# An antibody Fv against a DUF1987 domain

How do you grip a surface that mixes charge with grease? Our target, a DUF1987 domain-containing protein from Bacteroidota, posed that problem: a largely helical site where aromatic side chains lay among a lysine, a serine and several glutamates. Every structure and outcome I describe was computed, and none was measured.

The target sequence: MHKLSIKAKKDSPEVLFDPETNIFKVVGICHPENVTVFFQPAIDWLDSYKSYLTKAGKDDKKDIKVIFFFRYFNSASYKYLITLLHKINEFTELGIGVFVEWHYEKDDEEMKESGIELFEFSMLKMPYVCIESEF

The starting Fv: VH: QVQLQESGPGLVKPSETLSLTCAVSGYSISSIHFWGWIRQPPGKGLEWIGSIYYTGRTVYNPSLKSRVTISVDTSKNQFSLKLSSVTAADTAVYYCAGDGPNGLYFENWGQGTLVTVSS VL: QSVLTQPPSVSAAPGQKVTISCSGSSSKVRLKYASWYQQLPGTAPKLLIYDLSDRPSGIPDRFSGSKSGTSATLGITGLQTGDEADYYCGTLDGSFRWVFGGGTKLEIK

Predicted complex (target, then binder):
């Protein structure tokens, strides 16, 4: 299973889903010109990795950490983050521990609250923490 | 091209349930979108009633929440509104609407249907 | 309870410019996601602006959105008689609930 690596740009975040570390990151400014085109590779990768892990042995089913850290995201990205979280929820069906980190900048209480609201709306099936961080 | 069309009775008696259906064409109701109901009493402003996300998750206007149900029928590509225990204050033009691909806003609107609550 | 406040009316002559303000009652109102709608008499609302300042395809650039202090604003330049309509702002509050402003009637005199 190959990692997904999308470099950050001015208006789109870094995406790094690494099956060797089982750390999935989305970091930066999320205002892509075409949100469907931007997010589809991430959605497809999660589906492919779930399929891979369904067939994998016990030693390949390691805990997953998911990291979100946004300076900004537009309302279209909000919808696609809900979809990503539904895909992430599905990994719990494999008996894999999944942990989510929502990072936010100092004094950005709106971003912190946006993460909490997103997770509640998505009916997140695993633990999360909100972490104050610096890019 | 996305088109939305409201249907349902134009006259409802007080204390009964207002029931409307929105038919969606040119787009799958199962797409990554919010689908909403908005009403406008004659001569007044827009009031959001509630929305349903394609996953079935609903959100409602807190002032109406106890009386509102919004649901989706994916086999018919439709979503619906039920508003119970209506009074004359529920007389309005009812719009169905859907958000667009680029964000959380109501891009696509039905033409609206007047529902009158009267004895 | 989240409330969006707009002036009830504004007026200007053809060719002039107007702005319409939209103020939130609480910090839970996400003005960075504000959208603006034009409602011509007897018609459904039409989207003009989303995400505070973005314009859908087909909306002329004489319609603009911005933030002024703690308010969202709709700007309309080069006013035409066909711009006479009601204008609504709307946005999310926390928990993915929508709210609309009370509407602003634009009169072209």
């Amino acid at each position: 299973m190959h990692k997904l690596s999308i470099k950050a740009k001015k208006d789109s975040p870094e995406v790094l889903f690494d099956p060797e570390t089982n750390i999935f990151k989305v970091v930066g400014i999320c205002h892509p010109e075409n949100v469907t085109v931007f997010f589809q590779p991430a959605i497809d990768w999660l589906d492919s990795y779930k399929s891979y892990l369904t067939k994998a042995g016990k030693d390949d089913k390691k805990d997953i950490k998911v990291i979100f850290f946004f300076r900004y995201f537009n309302s279209a990205s909000y919808k696609y983050l809900i979809t990503l979280l539904h895909k992430i929820n599905e990994f719990t069906e494999l008996g894999i521990g999944v942990f989510v980190e929502w990072h936010y900048e100092k004094d950005d209480e709106e971003m912190k609250e946006s993460g909490i609201e997103l997770f509640e709306f998505s009916m997140l099936k695993m633990p999360y923490v909100c972490i104050e961080s610096e890019f | 091209q996305v088109q939305l069309q409201e249907s349902g009775p134009g006259l409802v008696k007080p204390s009964e349930t207002l029931s409307l259906t929105c038919a969606v064409s040119g787009y799958s109701i199962s797409s990554i979108h919010f689908w909403g109901w908005i009403r406008q009493p004659p001569g007044k402003g827009l009031e959001w009633i509630g929305s349903i996300y394609y996953t079935g998750r609903t959100v409602y206007n807190p002032s109406l929440k106890s009386r509102v149900t919004i649901s989706v029928d994916t086999s018919k590509n439709q979503f619906s509104l039920k508003l119970s225990s209506v009074t004359a204050a529920d007389t309005a033009v009812y719009y169905c609407a859907g958000d667009g691909p680029n964000g959380l806003y109501f891009e696509n609107w039905g033409q609206g249907t007047l529902v009158t609550v009267s004895s | 309870q989240s409330v969006l406040t707009q002036p009830p009316s504004v007026s200007a002559a053809p060719g002039q410019k107007v702005t319409i303000s939209c103020s939130g009652s609480s910090s839970k109102v996400r003005l960075k996601y504000a959208s603006w709608y034009q409602q011509l008499p007897g018609t459904a609302p039409k989207l003009l602006i989303y995400d505070l300042s973005d314009r859908p395809s087909g909306i002329p650039d004489r319609f603009s959105g911005s933030k002024s202090g703690t308010s969202a604003t709709l700007g309309i330049t080069g006013l035409q008689t066909g711009d006479e309509a009601d204008y609504y702002c709307g946005t999310l509050d926390g928990s993915f609930r929508w709210v609309f402003g009370g509407g602003t009637k634009l009169e072209i005199k």

Numbering runs sequentially along each chain. Binder residues carry VH or VL, and all others are the target's.

## VH Tyr105Leu

We began in CDR-H3, where VH Tyr105 had no steady contact with the target. The predicted effect of leucine on binding was favorable, making this the current lead. The leucine only grazed Ser75, but VH Tyr54 gained backbone hydrogen bonds and VL Phe96 reached Glu117, so the benefit may have been indirect.

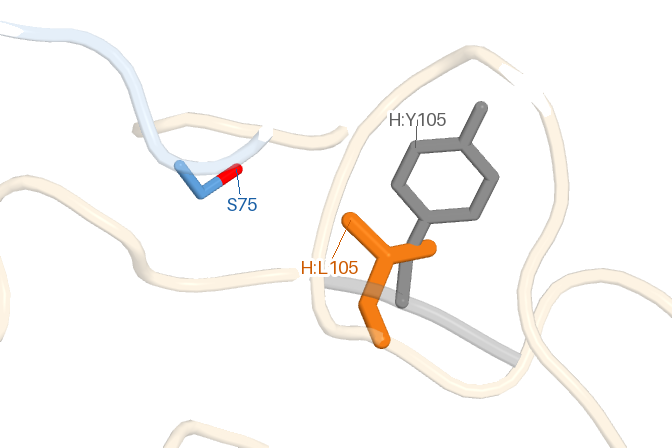
VH Tyr105Leu near Ser75, with the old side chain gray, the new one orange and target residues blue. The close-ups each come from a single predicted structure, whose polar contacts are dashed; the discussion ignores those that don't recur across predictions.

## VH Val59Ile/Gly103Asn

VH Val59 in CDR-H2 had just brushed Phe121, as VH Gly103 in CDR-H3 had Ser75, Ala76 and Lys79. The pair was predicted to bind better and became the current lead. The isoleucine packed against Phe121, while the asparagine met Val35 and Lys79 and hydrogen-bonded to the latter. Both plausibly filled empty space, though we could not divide the credit.

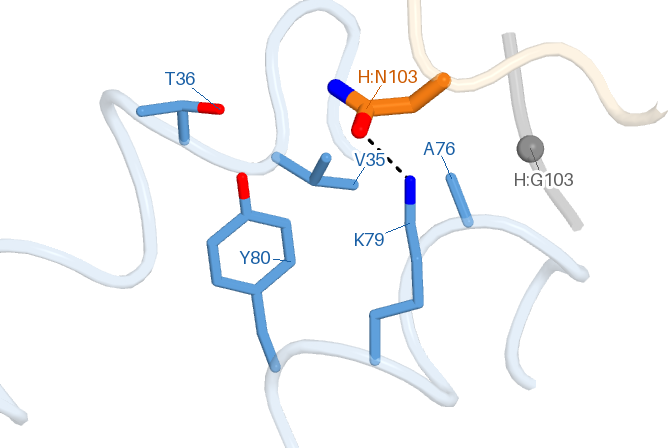
VH Gly103Asn near Val35, Ala76 and Lys79, with the old binder laid onto the new pose.

## VH Phe34Trp/VL Lys32Tyr

VH Phe34 in CDR-H1 lay against Lys79 and Phe121. VL Lys32 in CDR-L1 touched Tyr72 and formed a salt bridge with Glu110. With these substitutions, the target was expected to be held far more weakly. Tryptophan kept the same partners, but tyrosine retained only Tyr72. Losing Glu110 may have hurt, as may the larger ring's bulk.

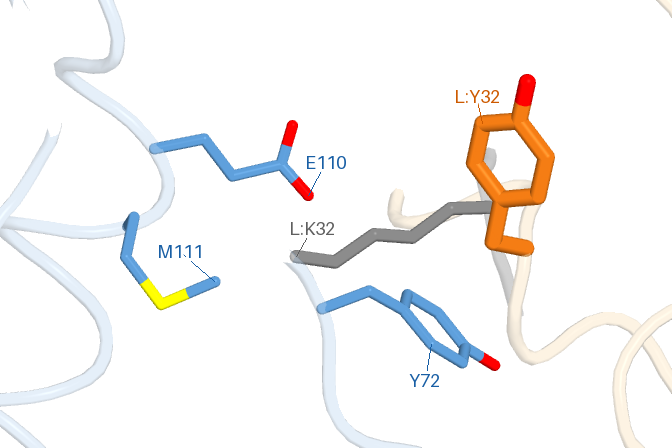
VL Lys32Tyr with Tyr72, Glu110 and Met111.

## VL Asp51Thr

In CDR-L2, VL Asp51 hydrogen-bonded to both the side chain and backbone of Ser75. The predicted effect of threonine was strongly unfavorable. No reliable pose emerged, so I can only infer that a neutral, branched side chain could not replace the carboxylate at the start of this helix.

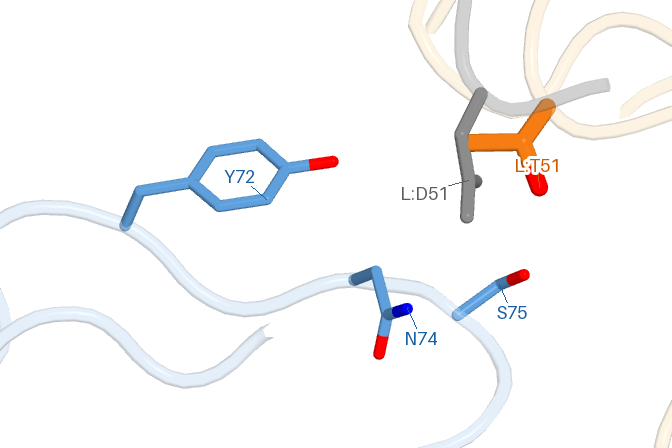
VL Asp51Thr with Tyr72, Asn74 and Ser75.

## VH Asp99Trp/VL Arg30Asn

This trial changed charges on both chains. VH Asp99 in CDR-H3 paired with Lys79, while VL Arg30 in CDR-L1 paired with Glu113 and Glu117 and rested on Glu110. Predicted binding fell far below the current lead's. The new residues hardly reached Lys79 and Glu110, respectively, and VL Lys32 lost its contacts too. Removing so much charge pairing was the likely cause.

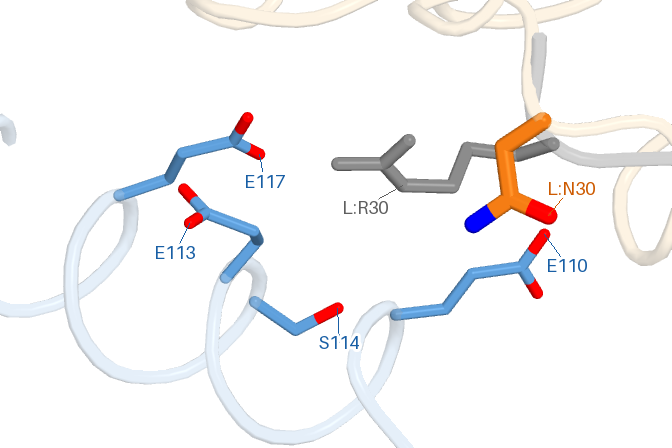
VL Arg30Asn with Glu110, Glu113, Ser114 and Glu117.

## VH Tyr53Val/VL Asp51Tyr

VH Tyr53 in CDR-H2 covered Lys79, Ile82 and Phe121 and hydrogen-bonded to the Lys79 backbone, while VL Asp51 held Ser75. This variant was modelled to grip much more weakly. Valine reached only Phe121, and the new tyrosine lay against Asn74 and Ser75 without hydrogen bonds. Given the threonine result, I suspected the missing aspartate, although this trial did not isolate it.

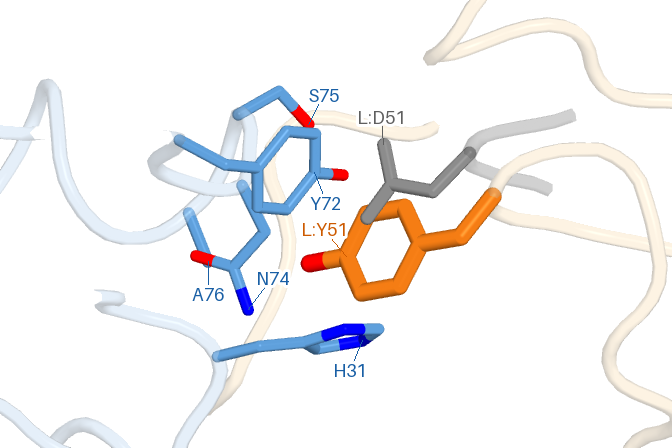
VL Asp51Tyr with His31, Asn74 and Ser75.

## VL Arg30Lys/Asp51Glu

What if the charges stayed the same? Here lysine replaced the arginine spanning Glu110, Glu113 and Glu117, and glutamate replaced the aspartate at Ser75. The predicted effect was strongly unfavorable. Lysine kept only Glu117, while glutamate preserved the Ser75 hydrogen bonds. Its extra length may have nudged the chains apart, but the lysine's lost contacts were another candidate.

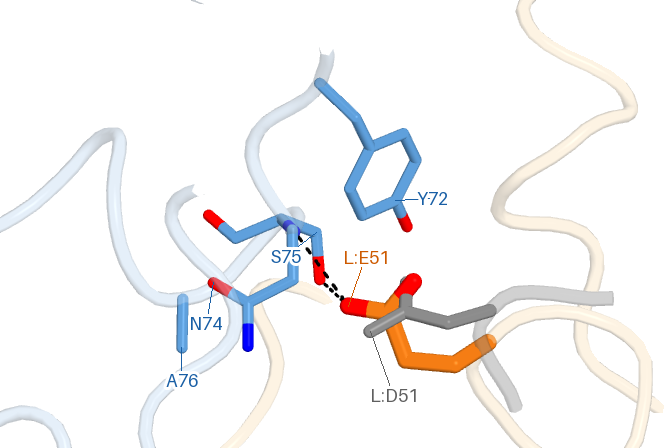
VL Asp51Glu with Asn74, Ser75 and Ala76.

## VL Tyr33Phe/Phe96Arg

VL Tyr33 in CDR-L1 hydrogen-bonded to the Phe73 backbone and lay along Asn74, Ser75 and Tyr78. VL Phe96 in CDR-L3 nestled among Tyr78, Ile82 and Phe121. The pair was predicted to bind worse than the current lead. Without its hydroxyl, VL Phe33 lost the hydrogen bond, and Tyr78 slipped away too. The arginine lost Ile82 and brought charge into a greasy patch. Either change could explain the decline.

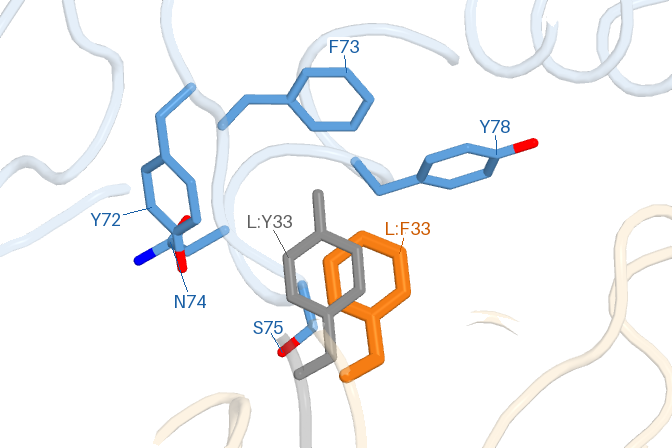
VL Tyr33Phe with Phe73, Asn74, Ser75 and Tyr78.

## VL Arg30Lys/Lys32Asn

Both original residues faced the acidic helix, VL Arg30 bridging to Glu113 and Glu117, and VL Lys32 to Glu110. The target was expected to be held about equally tightly, and we kept the current lead. The new lysine paired with Glu117 and hydrogen-bonded to Ser114, while asparagine hydrogen-bonded to Glu110. Hydrogen bonds apparently could stand in for salt bridges here, which also shifted suspicion for the earlier loss toward VL Glu51.

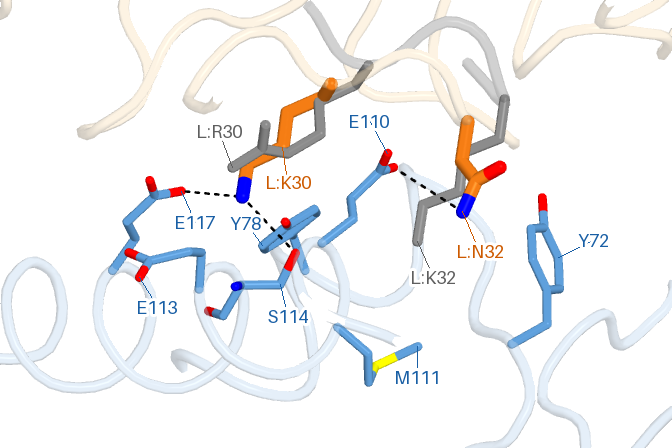
VL Arg30Lys/Lys32Asn with Glu110, Glu113, Ser114 and Glu117.

## VH His33Phe/VL Arg97Pro

VH His33 in CDR-H1 hydrogen-bonded to Lys79, whereas VL Arg97 in CDR-L3 had no lasting target contact. The predicted effect was essentially nil, so the current lead stood. Phenylalanine settled against Lys79 and Tyr80 just as VH Ile32 lost them, and proline stayed clear of the target. One hydrophobic contact seemed to have been traded for another.

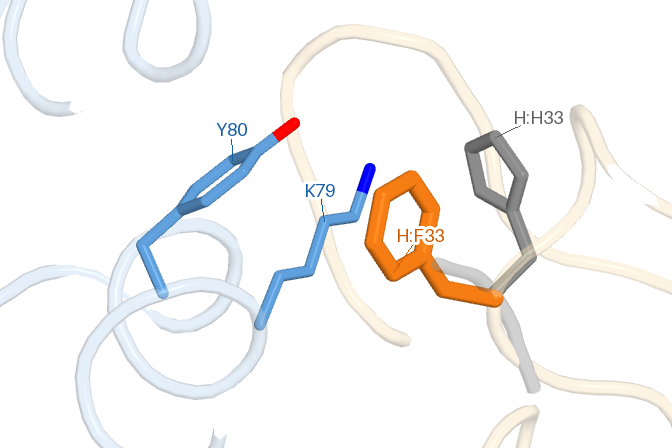
VH His33Phe with Lys79 and Tyr80.

## VH Tyr53Phe/Asp99Ser

Both positions met Lys79, VH Tyr53 through packing and a backbone hydrogen bond, VH Asp99 through a salt bridge. Predicted binding was worse than the current lead's. Phenylalanine preserved the packing without the hydrogen bond, and serine scarcely reached Lys79. As with tryptophan at VH position 99, the lost salt bridge was a plausible cause, though neither trial tested it alone.

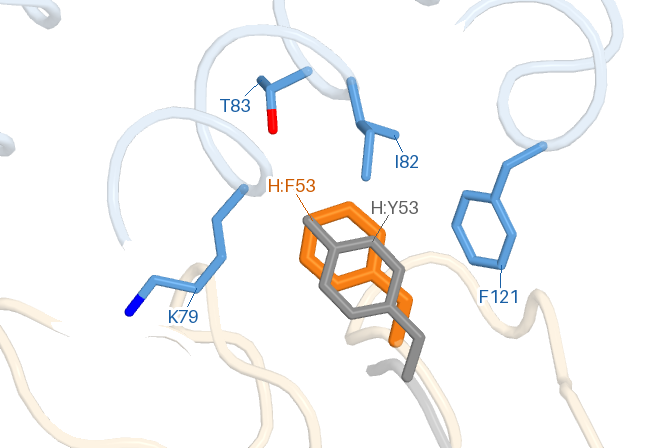
VH Tyr53Phe with Lys79, Ile82 and Phe121.

## VL Phe96Tyr

This substitution added a hydroxyl to the ring sitting among Tyr78, Ile82 and Phe121. The modelled hold on the target became far weaker. Like arginine before it, tyrosine lost Ile82, and neighboring VL Ser95 lost its backbone hydrogen bond to Glu117. A polar tip probably fitted poorly in this hydrophobic patch.

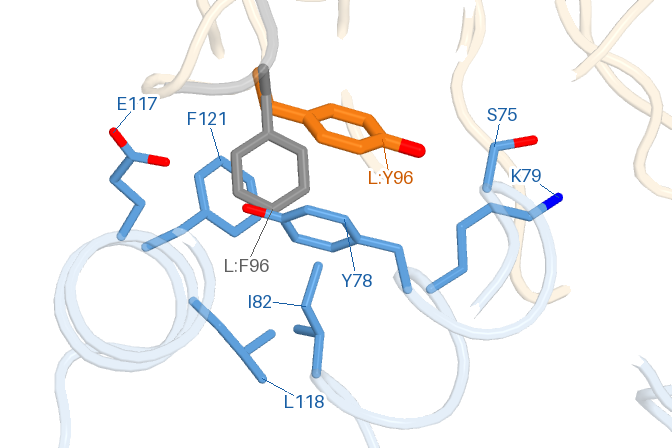
VL Phe96Tyr with Tyr78, Ile82, Glu117 and Phe121.

## VH Tyr53Lys/VL Arg97Thr

Here we replaced the tyrosine covering Lys79, Ile82 and Phe121, along with an arginine that made no steady contact. The predicted effect was favorable, and this became the current lead. The direct contacts did not explain it: lysine only skimmed Ile82 and Phe121, and threonine stayed off the target. Elsewhere, however, VH Phe34 reached Ile82, VL Lys28 paired with Glu117, and VL Ser95 hydrogen-bonded to Tyr78. The interface may have resettled, though neither substitution could be credited alone.

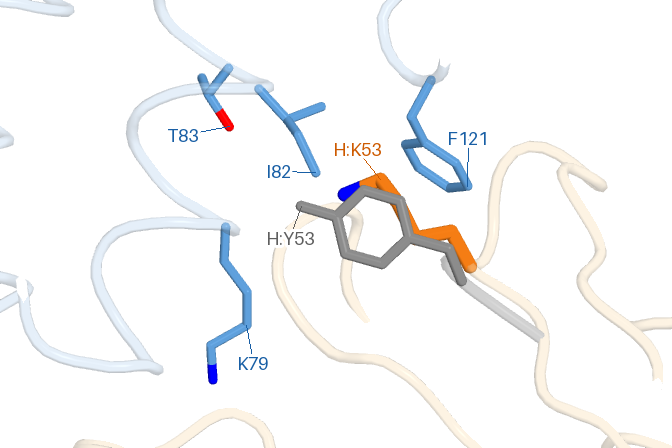
VH Tyr53Lys with Lys79, Ile82 and Phe121.

## VH Gly100Ala

VH Gly100 in CDR-H3 hydrogen-bonded to Lys79 through its backbone. Alanine was predicted to bind worse than the current lead. That bond disappeared, as did the contact between VH Phe34 and Ile82. The loop may have needed a conformation that glycine adopts more easily.

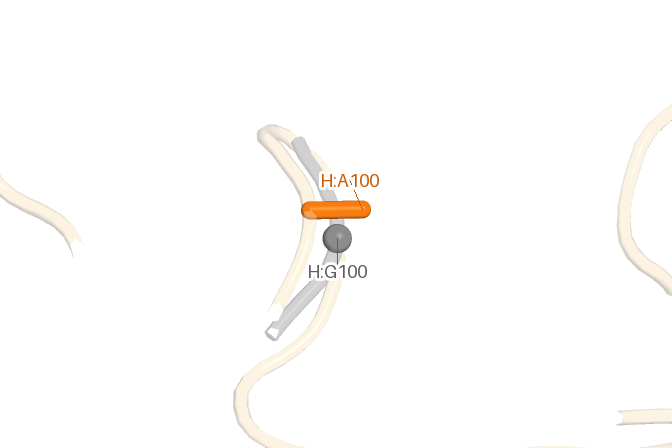
VH Gly100Ala, with no target residue close enough to be drawn.

## What this target wanted

The best design carried VH Tyr53Lys/Val59Ile/Gly103Asn/Tyr105Leu and VL Arg97Thr. It had a confidently modelled interface and was predicted to bind far better than the start.

Its sequence: VH: QVQLQESGPGLVKPSETLSLTCAVSGYSISSIHFWGWIRQPPGKGLEWIGSIKYTGRTIYNPSLKSRVTISVDTSKNQFSLKLSSVTAADTAVYYCAGDGPNNLLFENWGQGTLVTVSS VL: QSVLTQPPSVSAAPGQKVTISCSGSSSKVRLKYASWYQQLPGTAPKLLIYDLSDRPSGIPDRFSGSKSGTSATLGITGLQTGDEADYYCGTLDGSFTWVFGGGTKLEIK

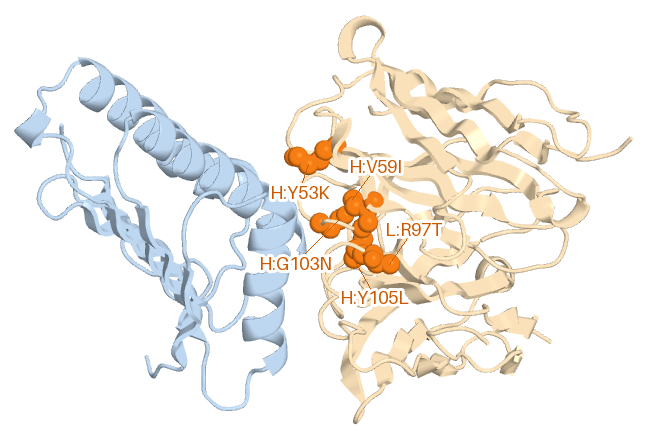
The final complex, target pale blue and binder pale orange, with side chains that differ from the start as orange spheres.

So what did the predictions favor? Around Lys79, they favored the acid of VH Asp99 and the backbone hydrogen bonds of VH Gly100 and VH Asn103, with VH Leu104 packed alongside. At Ser75, they favored the short carboxylate of VL Asp51, since every variant lacking it fared far worse, with VL Tyr33 nearby bonding to the Phe73 backbone.

On the patch formed by Tyr78, Ile82 and Phe121, they favored nonpolar side chains: VL Phe96, VH Phe34 and VH Ile59. An aromatic ring at VH position 53 was dispensable. Facing Glu110 and Glu117, they favored cations or hydrogen-bond donors in CDR-L1, with room to vary provided Glu117 kept a positive partner.

The predictions argued against a polar tip at VL position 96, a methyl at VH position 100 and any of the tested replacements for VL Asp51. Less certainly, because those substitutions came in pairs, they also argued against leaving Lys79 without its acidic partner.